The target was a thioesterase from Burkholderiaceae.

Target sequence: MSREPYSKTIVTRWADIDCNQHMRNSAYSDWATYVRSEWLNEAGFDVRTMVAANLAPVLFEERTRFLKEILLGEHVAIDLQLAGVNHDGSRFHMRQTFRRGDTPCAIYEIKGAWFDIALRRIVAPPPGLLEASDKLERTDDFAHLVSSRE

Starting binder sequence: GFVFVFDDDDFFFFDDDDEDMIDFFEDFFANSDGDNIDFLRFLFRLSQNSGGFYYDDDDGTITRRSLSFFGFFPKDEIEAFLSAH

All structures and effects on binding described here were computed predictions, and none was measured.

## Trial 1: Position 29

F29→L, in the binder's first helix, left predicted binding essentially unchanged. Leucine lay against target F115 as phenylalanine had, suggesting that this contact did not require an aromatic ring. The starting design remained the template, meaning the best design so far, on which each new trial was built.

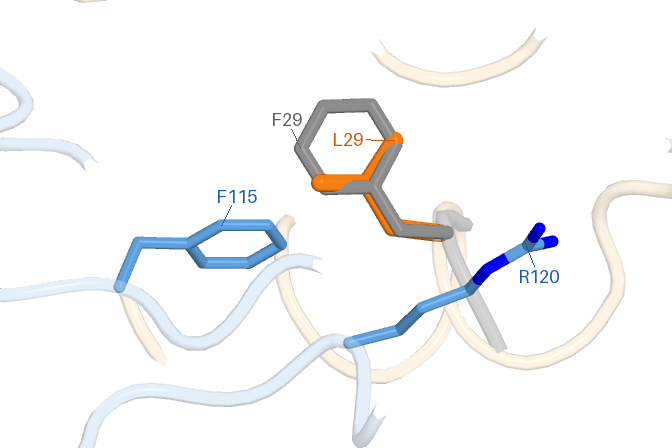
Binder F29→L near target F115 and R120, with the old side chain gray, the new one orange and target residues blue. Throughout, dashed lines are the polar contacts of just the one model drawn; a bond that most other predictions lack is treated as absent in the text.

## Trial 2: Position 68

The loop replacement S68→N ranked higher and became the template. Both residues made the same backbone hydrogen bond with target L59, so the local contact did not explain the gain. Elsewhere, binder F25 settled against target F115 and I122, while some other hydrophobic contacts disappeared.

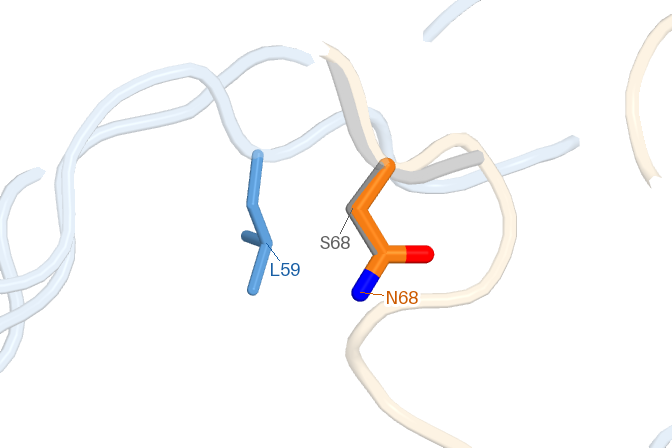
Binder S68→N beside target L59.

## Trial 3: Position 18

D18→I, in the first helix, improved predicted binding. The aspartate had touched target F60 and formed salt bridges with R91 and K111, but it also sat near the target's negatively charged E61. Isoleucine only grazed E61 and K111. Relief of charge repulsion may have outweighed the lost salt bridges. The replacement was carried forward.

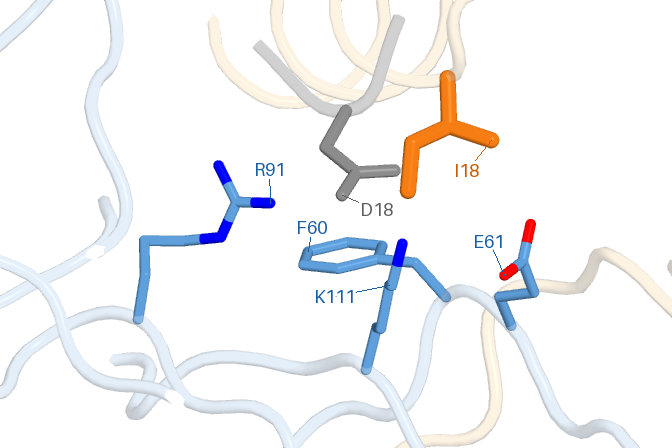
Binder D18→I among target F60, E61, R91 and K111.

## Trial 4: Position 39

F39→H, in the second helix, caused a large predicted loss. Phenylalanine had rested against target F115, I117 and R120, whereas histidine offered only a hydrogen bond to R120. The smaller, more polar ring was probably a poor cover for this largely hydrophobic patch. The template kept F39.

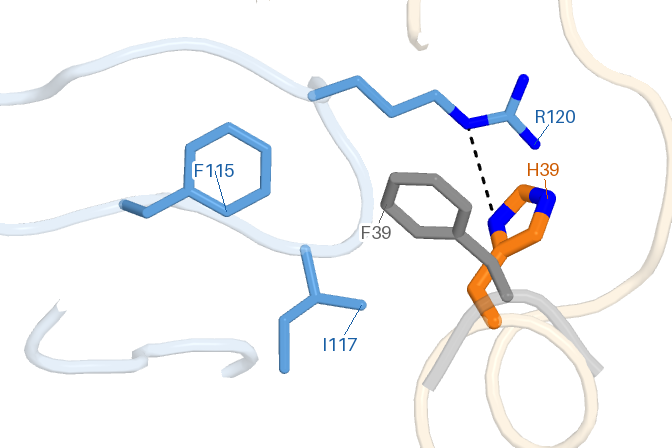
Binder F39→H with target F115, I117 and R120.

## Trial 5: Position 72

With the loop replacement F72→I, the design ranked lower and was set aside. Phenylalanine had filled a target pocket lined by R36, W39, L40, P57, L59, F92, M94, I110 and W114, with a backbone hydrogen bond to S37. Isoleucine retained only R36, L40, P57 and W114. Its short, branched side chain apparently could not fill the same space.

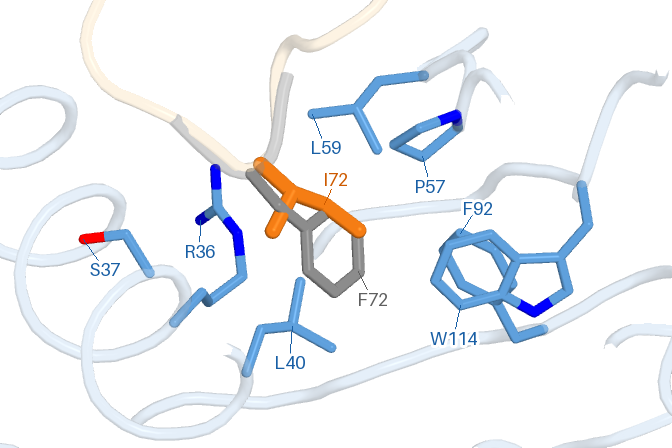
Binder F72→I amid target R36, S37, L40, P57, L59, F92 and W114.

## Trial 6: Position 34

G34→K, in the loop before the second helix, reduced predicted binding. Its backbone hydrogen bond to target R120 survived, but neighbouring binder residues S32 and D33 lost hydrogen bonds to that arginine. Glycine allows backbone angles that other residues resist, so lysine may have strained the loop. Glycine stayed in the template.

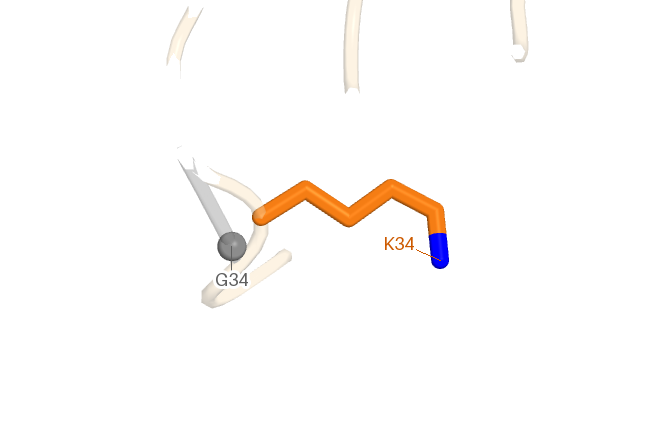
Binder G34→K, with no target residue near enough to be drawn.

## Trial 7: Position 70

After the loop replacement F70→L, predicted binding was about the same. Leucine preserved the contact with target A56 and the backbone hydrogen bond with P57, but no longer reached V51 or I117. The ring's extra reach seemed dispensable, perhaps because binder L40 now met target I117. The template did not change.

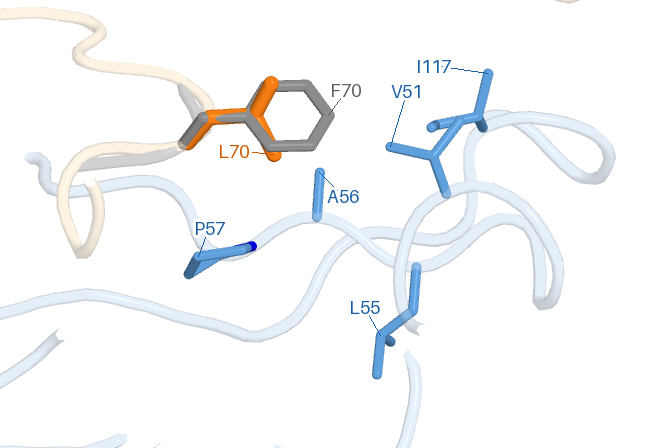
Binder F70→L near target V51, L55, A56, P57 and I117.

## Trial 8: Positions 21, 36 and 77

M21→L, N36→P and E77→K, in the first, second and third helices respectively, together ranked lower and were dropped. Leucine maintained methionine's contact with target F60. Proline gave up asparagine's contact with target A118 and its hydrogen bond to R120, and lysine lost glutamate's contact with target V47. Either loss could have mattered, but the trial did not separate the replacements.

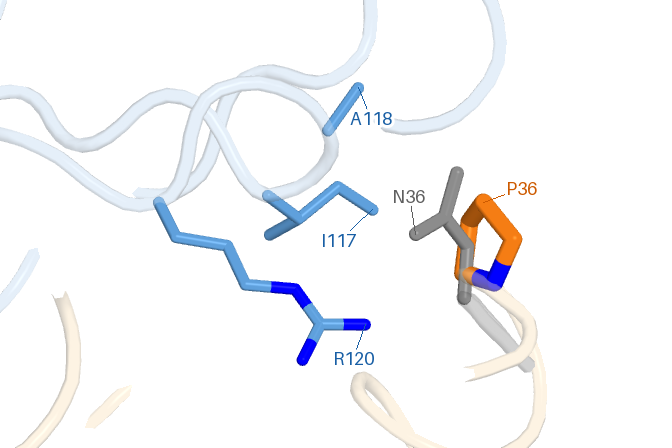
Binder N36→P beside target I117, A118 and R120.

## Trial 9: Position 69

The loop replacement F69→N ranked far lower than the template. Phenylalanine had spanned target V58 and F115, while asparagine merely brushed P57 and V58. Binder F29 also lost its hold on target F115. A small polar amide probably could not sustain this hydrophobic cluster, and F69 was retained.

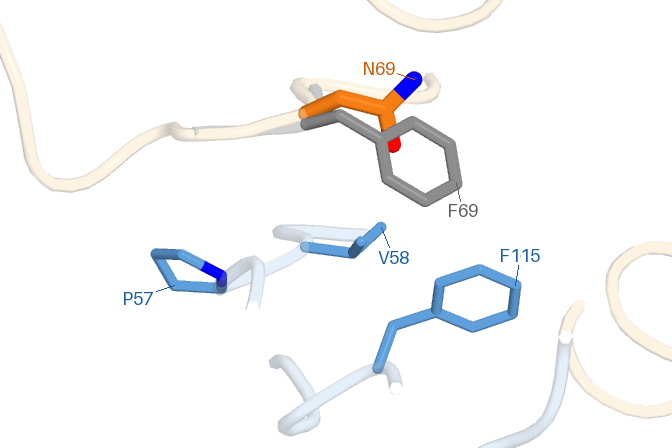
Binder F69→N with target P57, V58 and F115.

## Trial 10: Positions 60, 62 and 85

G60→N and I62→L, in the fourth strand, together with H85→Q at the C-terminus, produced a predicted gain. Glycine had scarcely met the target, whereas asparagine lay against target F66 and hydrogen-bonded to its backbone. Leucine kept isoleucine's backbone pairing with target T64 and contact with F66, and also reached N25. Binder position 85 made no lasting contact before or after.

Longer pairing between the binder and target strands was a plausible cause, although no replacement was tested alone. All three entered the template.

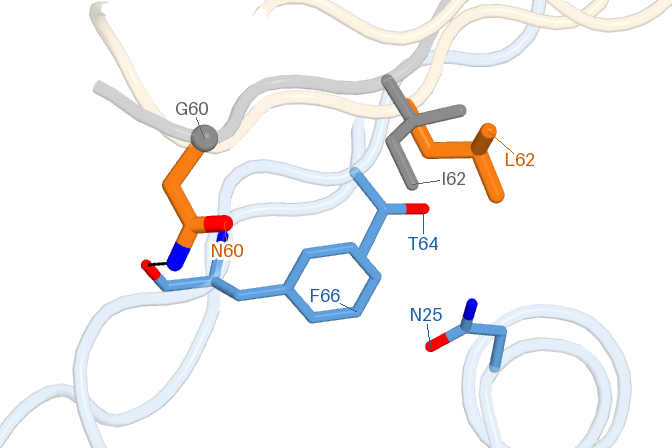
Binder I62→L and G60→N alongside target N25, T64 and F66.

## Trial 11: Positions 23, 77 and 81

Combining D23→N in the first helix with E77→I and F81→R in the third sharply reduced predicted binding. Asparagine still hydrogen-bonded to target S148 and R149 but lacked aspartate's salt bridge to R149. Isoleucine kept the contact with target V47. At binder position 81, a ring resting on target R48 and V51 gave way to a positive charge close to R48.

Poorer charge matching and lost hydrophobic contact may both have contributed, in unknown shares. None of the replacements was kept.

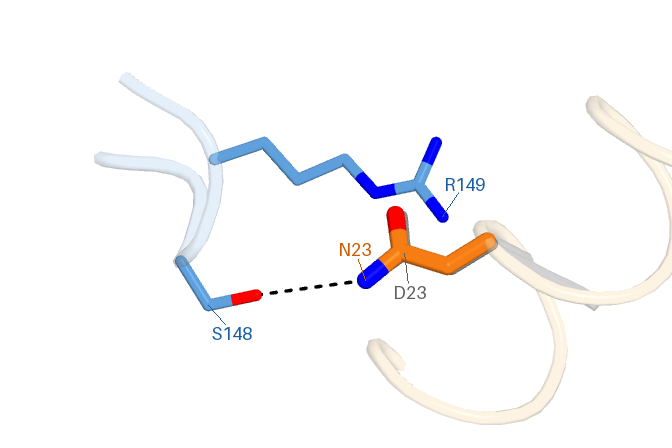
Binder D23→N next to target S148 and R149.

## Trial 12: Positions 19, 30 and 77

E19→D and A30→V in the first helix, with E77→N in the third, brought a large predicted loss. Aspartate preserved the salt bridge to target R91, and valine, like alanine, only skimmed target R120. Asparagine lost the contact with target V47, and binder D23 and N36 lost hydrogen bonds to target S148 and R120 respectively. These modest shifts did not clearly account for so large an effect. The template stood.

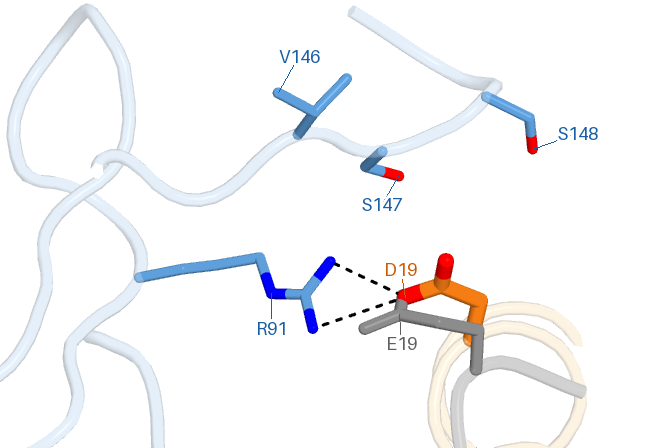
Binder E19→D near target R91, V146, S147 and S148.

## Trial 13: Position 43

L43→R, in the second helix, ranked lower and was not adopted. Leucine had sat at the fringe of target F115 and I117, and arginine found no stable partner. A charge may have been unwelcome beside that hydrophobic patch, though binder D23 and E26 also lost hydrogen bonds elsewhere.

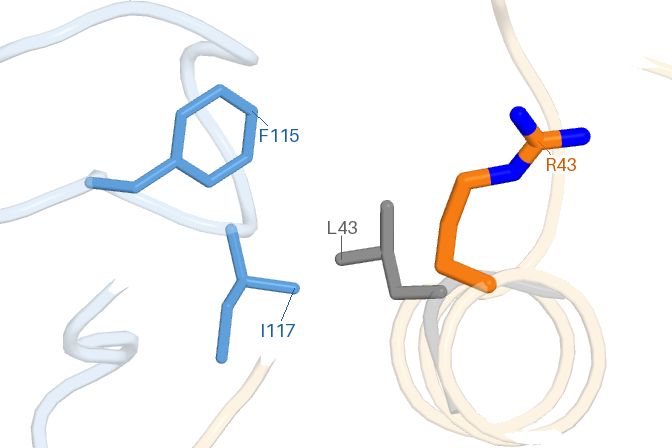
Binder L43→R beside target F115 and I117.

## Trial 14: Position 39

F39→L, in the second helix, reduced predicted binding, so phenylalanine stayed. Leucine still touched target I117 and R120 but fell short of F115. Histidine had also lost F115, along with I117, and had fared much worse than its own template. Together, these results suggested that both hydrophobicity and reach mattered here.

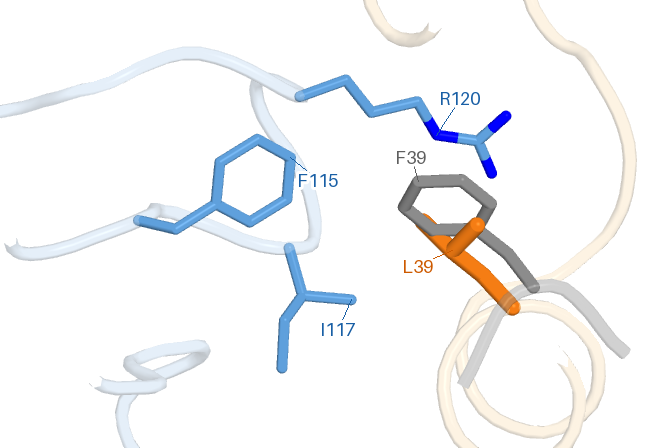
Binder F39→L with target F115, I117 and R120.

## Trial 15: Position 72

The loop replacement F72→E gave a predicted loss. Glutamate formed a salt bridge with target R36 and kept the backbone bond to S37, but lost contact with W39, F92, M94, I110 and W114. The new ion pair apparently did not repay the cost of putting a charge into an underfilled hydrophobic pocket. The template was left as it was.

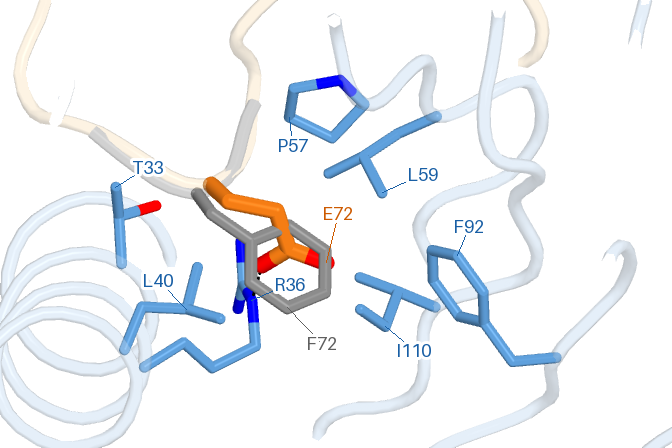
Binder F72→E amid target T33, R36, L40, P57, L59, F92 and I110.

## Trial 16: Position 72

F72→L ranked lower and was discarded. Leucine preserved more of phenylalanine's contacts than isoleucine had, including target L59, F92 and the backbone bond to S37, yet it missed W39, M94 and I110. Every replacement tried here lost those same residues, suggesting that the pocket needed the bulk of the aromatic ring.

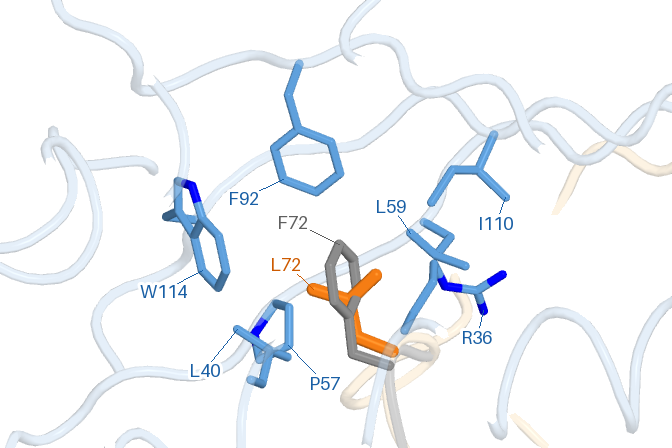
Binder F72→L amid target R36, L40, P57, L59, F92, I110 and W114.

## The final design

The best design was the template from trial 10, carrying D18→I, G60→N, I62→L, S68→N and H85→Q. It ranked far higher than the starting binder, and its interface was predicted with confidence.

Final binder sequence: GFVFVFDDDDFFFFDDDIEDMIDFFEDFFANSDGDNIDFLRFLFRLSQNSGGFYYDDDDNTLTRRSLNFFGFFPKDEIEAFLSAQ

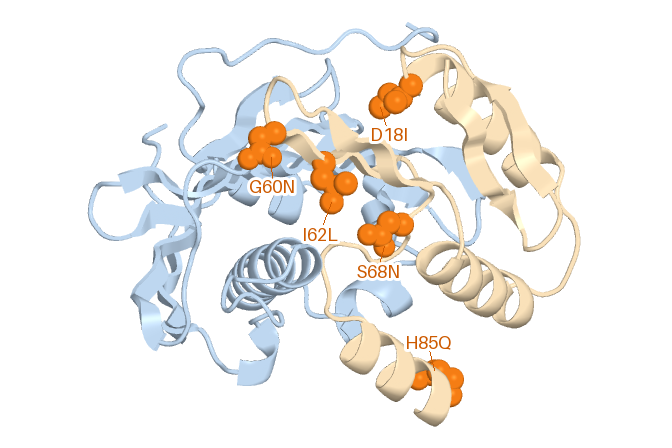
The final complex, with the target pale blue, the binder pale orange and side chains that differ from the start as orange spheres.

## What this target wanted from a binder

The predictions favored phenylalanine at binder position 72, filling the pocket that included target W39, M94 and I110, and at positions 39 and 69, covering the patch around target F115. Leucine was tolerated at binder positions 29 and 70, but brought a predicted loss at 39 and 72.

They also favored backbone pairing between binder residues 60 to 70 and the target stretch from P57 to F66. Along that binder segment, asparagine at 68 ranked higher, as did asparagine at 60 with leucine at 62 within a combined replacement. Isoleucine was preferred to aspartate at binder position 18, near target E61, and glycine to lysine at 34, in the loop by target R120. An acidic residue at 23, facing target R149, and phenylalanine at 81, against target R48 and V51, seemed worth keeping, although that evidence came from a combined trial.

The changes to avoid, by these predictions, were smaller or polar side chains at binder positions 39 and 72, a small polar one at 69, and a positive charge at 43 or, less certainly, at 81. A new hydrogen bond at 39 or salt bridge at 72 did not make up for the loss of a well-fitted phenylalanine.